# Substitutions in a minibinder against an HTH LytTR-type domain-containing protein

The target is an HTH LytTR-type domain-containing protein from Bacillota.

Target sequence: MKIICAPDHLDTLKSMLREYQQLDIVIVEKGFDYEGMCYYFSMEHIEDLILYLQSLHQKYVLCYADEKQYKLLPQQIDFIEGYSQEAFVHSEHLQYQIYQKLYELEEKLKPYGFVRINKSTLVNIHKIESIIPEVQRRYILTLKSQKKLLLTRYYVKDFMEALRRDTL

Starting binder sequence: MVQELIKTLKELASEIKNEHEKLQVEVVIVIVKAGMLKTAIEFIVMAEKQLMLNREKNPEIEKYLKILSEVKKKIEEILQ

Here is the predicted structure of the unmutated complex.
């Protein structure tokens, strides 16, 4: 991380942003200039910078069980199911609620090996133990947890591309 | 070894004109590249079944079935 700011703000920003120092980004305090890709911020609205950096650095999925909040890392998640207005995160034998749309989670988690396998399900490809062909160009995915999921025809191409991309 | 199997399967896929049959072989290639050799055998069996549907219409199918059978046998030998 490169910080362009008033000199008397530098030590405060370094301390506040310590967890984000490894991000390949330039942040620029309002009133200074930088030629190139950067994020402009102000000390008066420092919360906006922190939210932006969290969105870039966020390694966890925020979910809920029994009205308690839980932070799950992508590698803790086996699969995600969407049902009407609800989505559920599955980790081992535990189930959590999440208040995001399945397509939003698909986009966010794609870098972590998540792929859509039917209209209601995202799978973590790192959790797959086997793939068994079924009739009508469907496939049964068996997870390491022994949970079985259905891969449907429309999603096969994207699924196979995700497998190839991640193993290369 | 595995790279030779991938090369053989790619050559086979390039010869197949029927898109459904071609897709079945291309899926096998992806599974082998992922190192899922036990799953690859199951997908080869499905590819063989798909090819058999057109066996009487296309004389090249016998050639394709022989190639798939040989690849399957080599994968089985690796898994022993």
């Amino acid at each position: 991380m490169k910080i362009i700011c008033a000199p008397d703000h530098l030590d405060t920003l370094k301390s506040m942003l310590r967890e984000y120092q490894q991000l390949d980004i330039v942040i620029v305090e309002k009133g200074f200039d930088y030629e190139g890709m950067c994020y402009y911020f102000s000390m008066e609205h420092i919360e906006d910078l922190i939210l932006y950096l969290q969105s870039l650095h966020q390694k966890y999925v925020l979910c809920y069980a029994d009205e308690k909040q839980y932070k799950l890392l992508p590698q803790q998640i086996d699969f995600i199911e969407g049902y009407s207005q609800e989505a559920f995160v599955h980790s081992e034998h535990l189930q959590y609620q999440i208040y995001q749309k399945l397509y939003e989670l698909e986009e966010k988690l794609k870098p972590y090996g998540f792929v859509r396998i039917n209209k209601s399900t995202l799978v973590n490809i790192h959790k797959i133990e086997s793939i068994i062909p079924e009739v009508q160009r469907r496939y049964i995915l068996t997870l390491k947890s022994q949970k079985k999921l259905l891969l449907t025809r429309y999603y096969v191409k994207d699924f196979m591309e995700a497998l190839r991309r991640d193993t290369l | 070894m595995v790279q030779e199997l991938i090369k053989t399967l790619k050559e086979l896929a390039s010869e197949i004109k029927n898109e459904h049959e071609k897709l079945q072989v291309e899926v096998v290639i992806v599974i082998v590249k992922a190192g899922m050799l036990k799953t690859a055998i199951e997908f080869i069996v499905m590819a063989e079944k798909q090819l058999m549907l057109n066996r009487e219409k296309n004389p090249e199918i016998e050639k394709y079935l022989k190639i798939l059978s040989e690849v399957k046998k080599k994968i089985e030998e690796i898994l022993q």

All structures and outcomes reflect a computed view of the interface, and none is a laboratory measurement.

## Binder helix 3 and the end of helix 2

If the starting binder takes on E42Q and M46A in round 1, its engagement with the target is expected to be impaired. Both positions lie in helix 3, where Gln42 removes a negative charge and Ala46 removes most of a long nonpolar side chain. Neither design can be placed reliably on the target, so contacts do not explain the decline. The starting design remains the parent, the best design so far and the basis for the next round.

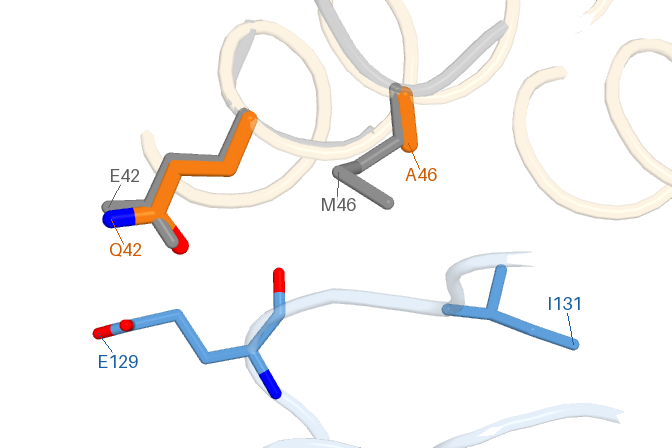
E42Q and M46A near target Glu129 and Ile131, with the parent laid onto the variant's pose, old side chains in gray, new ones in orange and target residues in blue. Here and below, any dashes link polar atoms that lie close in one sampled model; the text follows the consensus of the predictions, so the two can differ.

The round 2 variant, carrying A34E and F43V, is predicted to bind less well than the parent. It adds a charge to helix 2 and trades an aromatic ring in helix 3 for a small branched side chain. The binding geometry is again uncertain, and the two effects cannot be separated. Neither substitution is kept.

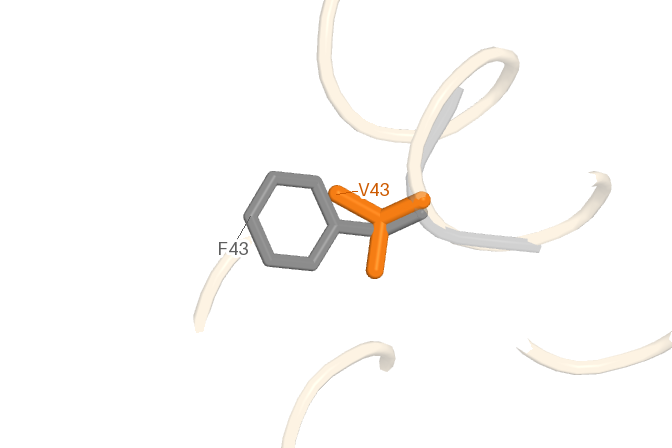
F43V, with the parent laid onto the variant's pose and no target residue near enough to be drawn.

After E42V in round 3, the binder is predicted to bind tighter. It now adopts a defined position, with Val42 of helix 3 resting against Pro133 in a target strand. A compact nonpolar side chain plausibly suits the proline ring in this arrangement. This variant becomes the parent.

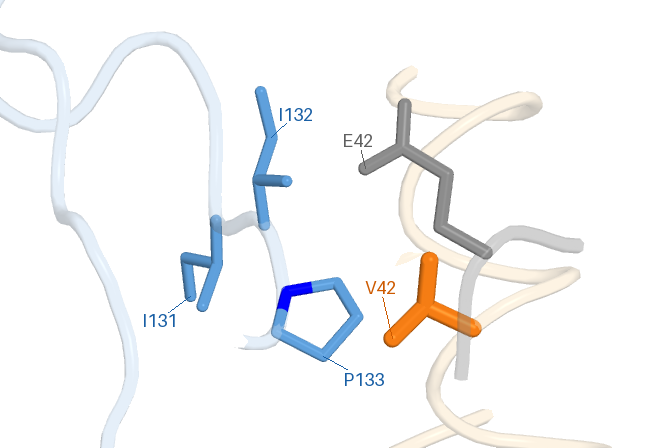
E42V beside target Ile131, Ile132 and Pro133.

## Binder helix 2 and the target's C-terminal helix

With L23A and V30I in round 4, engagement is expected to be impaired. In the parent's helix 2, Leu23 lies against target Met160, Glu161 and Arg164, while Val30 meets target Leu163 and Leu168. The variant has no dependable placement. Lost nonpolar surface at position 23 or crowding at position 30 could be responsible, and the parent is retained.

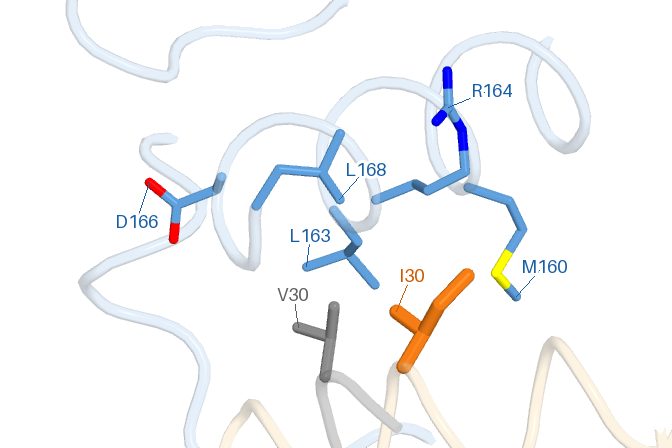
V30I among target Met160, Leu163, Arg164, Asp166 and Leu168.

Carrying L23I and M46A, the round 5 binder is predicted to fall far short of the parent. Binder Ile23 moves a side-chain branch closer to the backbone, and Ala46 is probably too short to replace the contacts of Met46 with target Tyr139 and Met160. Either change could disturb packing around Met160, and no clear binding mode remains. Both are dropped.

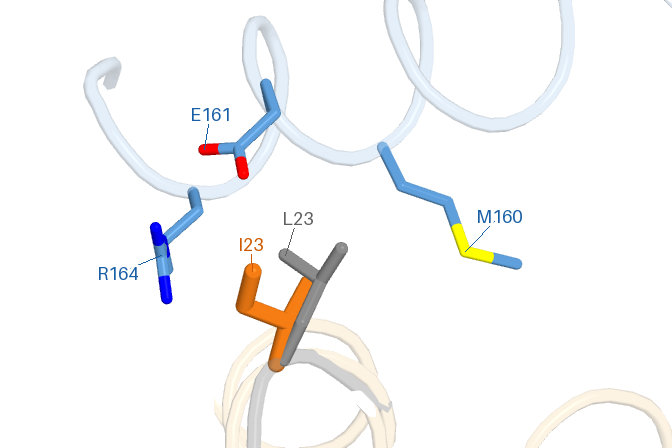
L23I near target Met160, Glu161 and Arg164, with the variant laid onto the parent's pose.

After V27D and V42E in round 6, the binder is predicted to bind tighter, and it becomes the parent. Binder Val27 lies against target Met160 and Leu163, whereas Asp27 forms a salt bridge with Arg137 in a target loop. The restored Glu42 still meets target Pro133. The binder also shifts: its Leu23 leaves target Met160, Glu161 and Arg164, its Met36 reaches target Ile131, and its Phe43 gains target Pro133 and Tyr139.

Because V42E undoes the earlier substitution, only V27D separates this parent from the start. Its advantage over the start therefore belongs to Asp27, whose charge pairing may fix the binder's orientation.

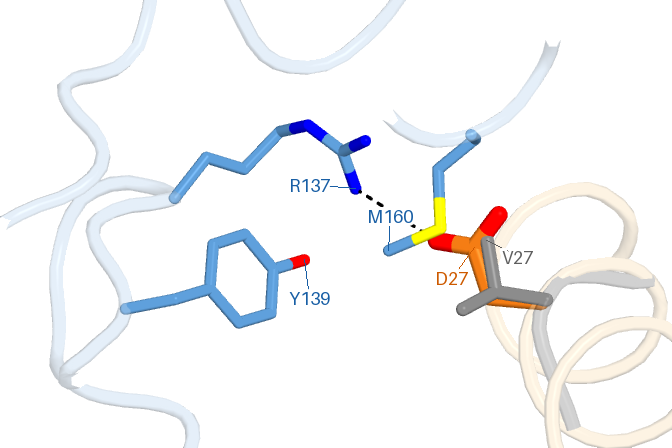
V27D near target Arg137, Tyr139 and Met160, with the previous binder laid onto the variant's pose.

## The target strand at Ile131 and the helix end at Thr167

If the binder takes on T39I in round 7, its engagement is expected to be severely impaired. Thr39 of helix 3 rests on target Ile131 and hydrogen-bonds to its backbone. Isoleucine is also branched but is larger and has no hydroxyl, and the variant loses its defined placement. The missing bond, the added bulk or both may account for this. Thr39 stays.

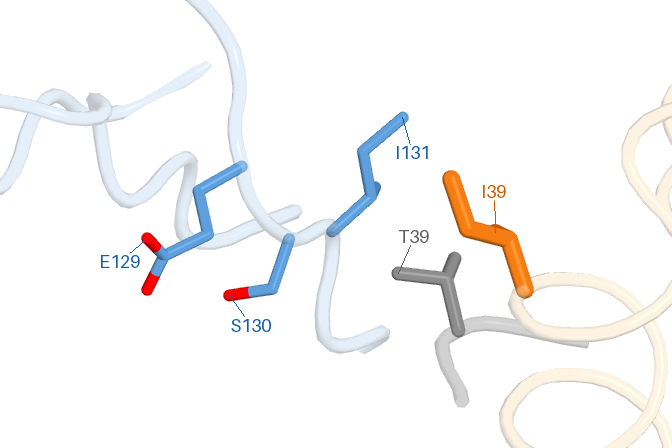
T39I beside target Glu129, Ser130 and Ile131.

The round 8 variant, carrying M46N, roughly matches the parent in predicted binding. Asn46 in helix 3 touches target Pro133 as methionine does, and binder Asp27 gains a contact with target Met160. In this pose, position 46 apparently does not need a long nonpolar side chain. With no clear gain, the parent is unchanged.

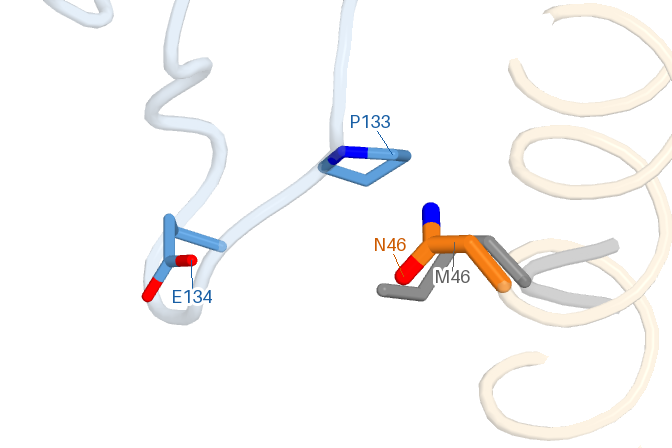
M46N beside target Pro133 and Glu134.

After A34V and E48S in round 9, the binder is predicted to bind about as before. Its Ala34 only grazes target Thr167, while the larger Val34 packs against both Leu163 and Thr167. Position 48 in helix 3 makes no lasting target contact with either side chain.

Elsewhere, binder Asp27 gains a hydrogen bond to target Tyr139 and a contact with Met160, and binder Val30 moves from target Leu163 to Met160. However, binder Met36 leaves target Ser130, and binder Thr39 loses its hydrogen bond to the target backbone. These gains and losses may cancel, and the variant is not carried forward.

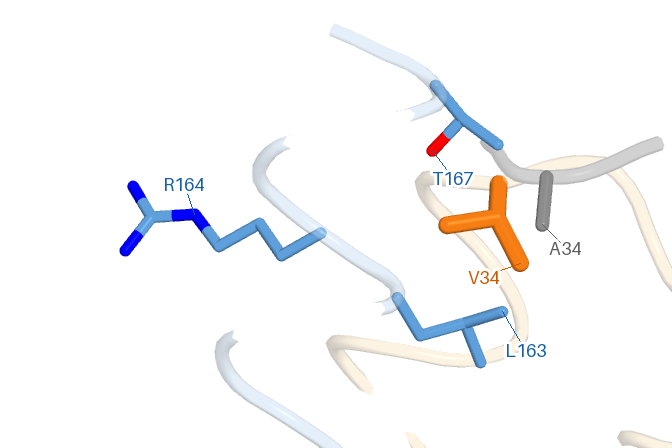
A34V near target Leu163, Arg164 and Thr167.

With K33N and E42W in round 10, engagement is expected to be greatly impaired. In helix 2, Asn33 hydrogen-bonds to target Thr167, against which Lys33 simply rests. Binder Trp42 keeps the contact with target Pro133, and binder Met36 loses target Ser130. These small changes do not explain so large a decline, although the bulky indole may fit poorly beside the strand. The parent stands.

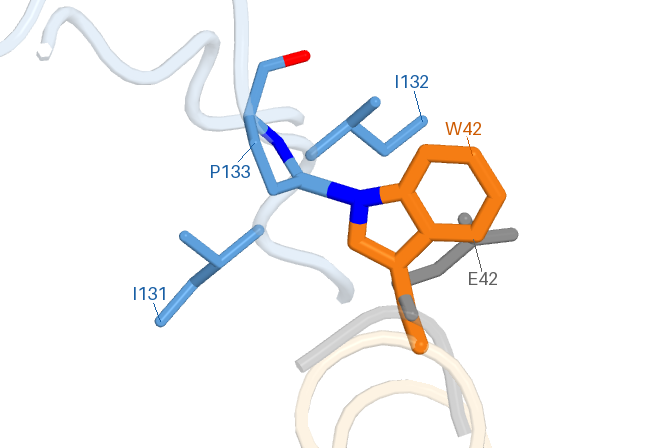
E42W beside target Ile131, Ile132 and Pro133.

Carrying V30N and E42W, the round 11 binder is expected to bind far less well than the parent. Polar Asn30 replaces a valine that sits against nonpolar target Leu163, and tryptophan again replaces the glutamate beside target Pro133. No reliable pose emerges. Trp42 is common to this round and the previous one, but neither isolates it, and the pair is set aside.

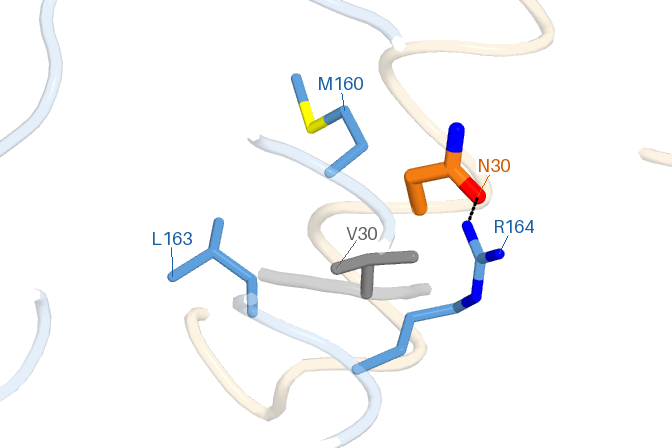
V30N near target Met160, Leu163 and Arg164.

## The target loop at Arg137 and the patch around Tyr139

After L23S in round 12, the binder is predicted to bind more loosely. Leu23 of helix 2 only brushes target Arg137, and Ser23 has no persistent partner, although binder Asp27 and Val30 both gain contact with target Met160. The contacts explain little here, but serine's weaker tendency to form a helix may contribute. Leu23 is retained.

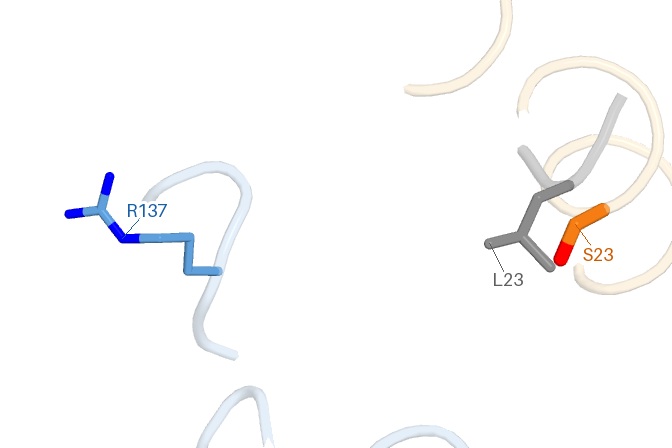
L23S near target Arg137.

If the binder takes on L23Q and E42F in round 13, its engagement is expected to be strongly impaired. Its Gln23 makes only glancing contact with target Arg164, and its Phe42 lies on target Pro133. Binder Met36 trades target Ser130 for Ile128, while binder Asp27 gains target Met160 but loses the salt bridge with Arg137. That broken charge pair is a plausible cause, though it cannot be assigned to either substitution. Neither is kept.

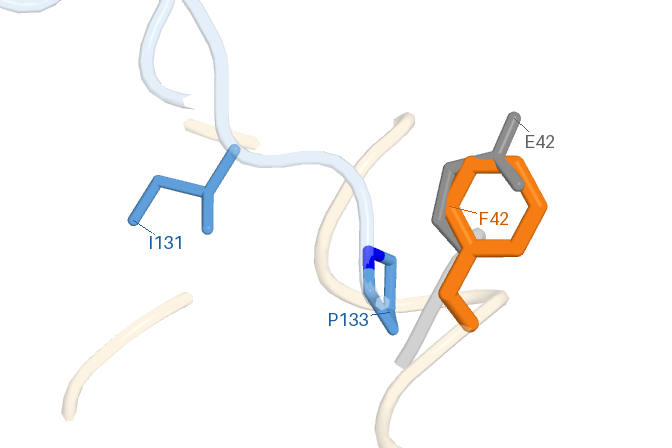
E42F beside target Ile131 and Pro133.

The round 14 variant, carrying L23H and F43D, falls far below the parent in predicted binding. Phe43 of helix 3 covers a largely nonpolar patch formed by target Ile131, Pro133, Tyr139 and Met160. A short, charged aspartate would fill this space poorly and be costly to bury, which may be why the variant has no settled position. Binder His23 may add to the loss, and the parent is retained.

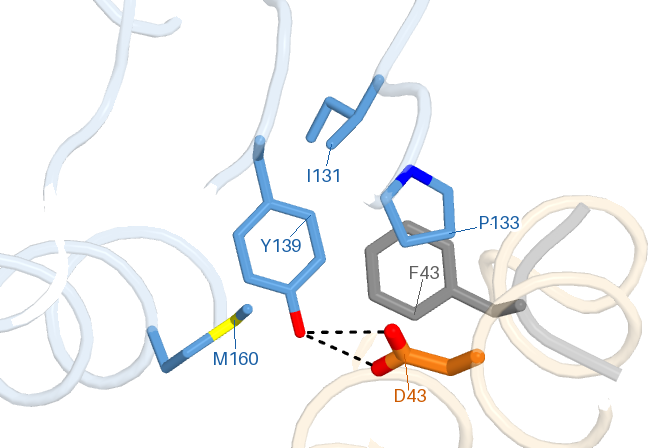
F43D among target Ile131, Pro133, Tyr139 and Met160.

After M36K and F43E in round 15, the binder is predicted to bind much more loosely. Met36, in the loop between helices 2 and 3, lies against target Ser130 and Ile131 in the parent, so both substitutions put a charge where a nonpolar group meets the target. The placement again becomes uncertain. This is consistent with the Phe43 site disfavoring acids, although the paired substitution prevents a firm assignment. Both are dropped.

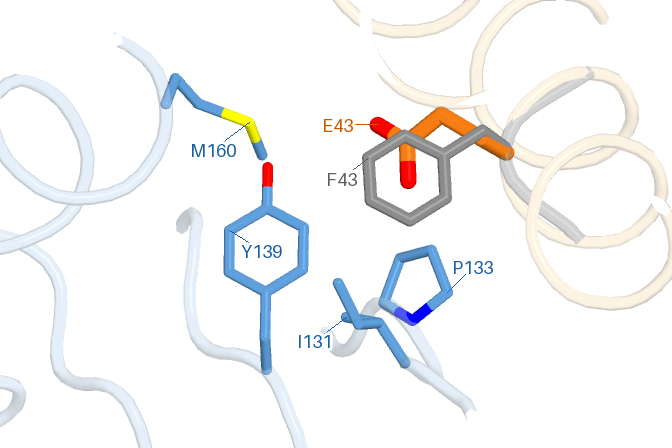
F43E among target Ile131, Pro133, Tyr139 and Met160, with the variant laid onto the parent's pose.

## Binder positions flanking the loop between helices 2 and 3

With V30L and T39I in round 16, engagement is expected to be severely impaired. Both substitutions enlarge binder side chains that already touch the target, Val30 at target Leu163 and Thr39 at target Ile131, and the complex is no longer well defined. T39I alone produces a large decline, so this result says little about Leu30. The parent is unchanged.

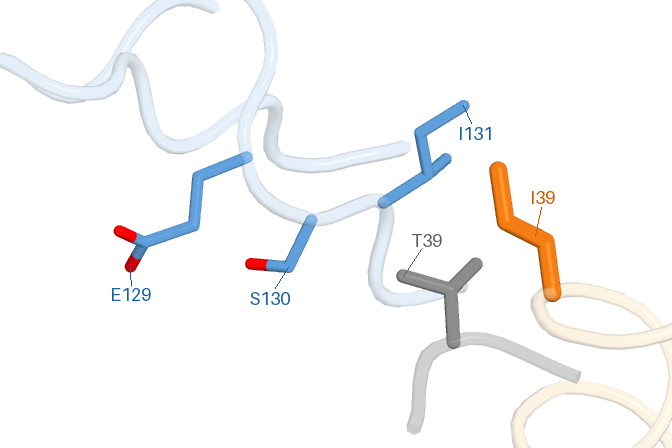
T39I near target Glu129, Ser130 and Ile131.

Carrying K33E and A34V, the round 17 binder is predicted to far outperform the parent, and both substitutions are kept. Binder Lys33 rests against target Thr167, whereas Glu33 forms a salt bridge with target Arg164. Binder Val34 extends alanine's marginal contact into packing against target Leu163 and Thr167.

The other changes repeat those of round 9. Binder Asp27 gains target Tyr139 and Met160, Val30 moves from target Leu163 to Met160, Met36 leaves target Ser130, and Thr39 loses its hydrogen bond. Since A34V with E48S is about neutral, the charge reversal beside Arg164 is the likeliest source of the gain. K33E is not tested alone, however, and may depend on Val34.

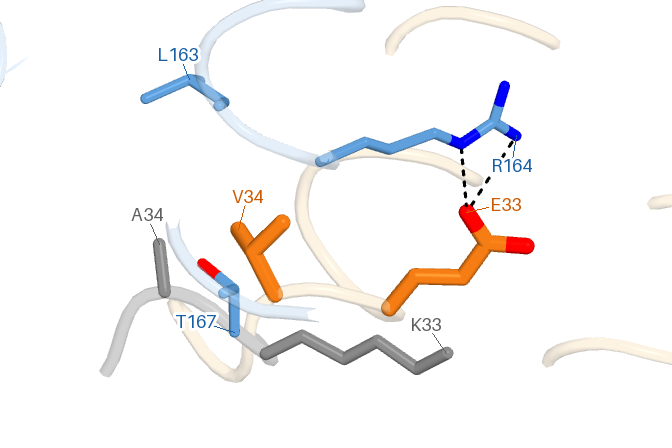
K33E and A34V near target Leu163, Arg164 and Thr167.

## The assembled interface

The round 17 variant is the best design overall. It differs from the start by V27D, K33E and A34V, is predicted to bind far better, and has a confidently modelled interface.

Final binder sequence: MVQELIKTLKELASEIKNEHEKLQVEDVIVIVEVGMLKTAIEFIVMAEKQLMLNREKNPEIEKYLKILSEVKKKIEEILQ

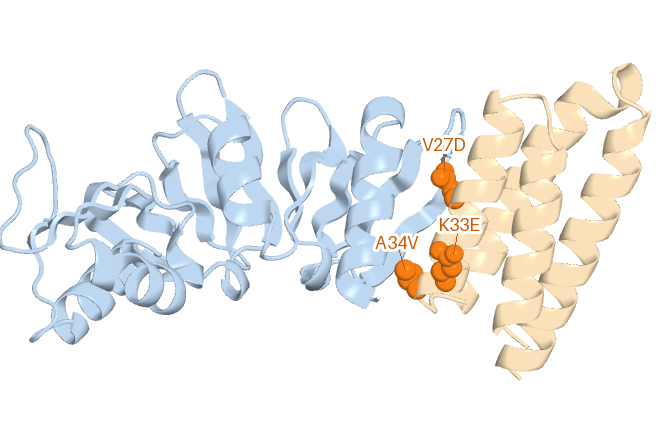
The whole final complex, with the target in pale blue, the binder in pale orange and side chains that differ from the start as orange spheres.

The predictions favor a binder with a nonpolar center and two acidic side chains on helix 2. Binder Asp27 pairs with target Arg137 and hydrogen-bonds to Tyr139, while binder Glu33 pairs with target Arg164. At the center, the aromatic Phe43 spans target Ile131, Pro133, Tyr139 and Met160. Compact valines at binder positions 30 and 34 lie along the target helix, and binder Met36 covers target Ile131. At the edge, binder His20 and Leu23 meet target Gln136 and Arg137, respectively, with leucine preferred to serine at position 23.

Along the target strand, binder position 46 accepts methionine or asparagine, and glutamate serves at position 42. Position 39 favors threonine over isoleucine, perhaps for its size, since the best design does without its hydrogen bond.

The predictions argue most directly against T39I and L23S. On the less certain evidence of paired substitutions, they also disfavor an acid at binder position 43, a large aromatic at 42, alanine at 46, and polar or charged replacements for Val30 and Met36.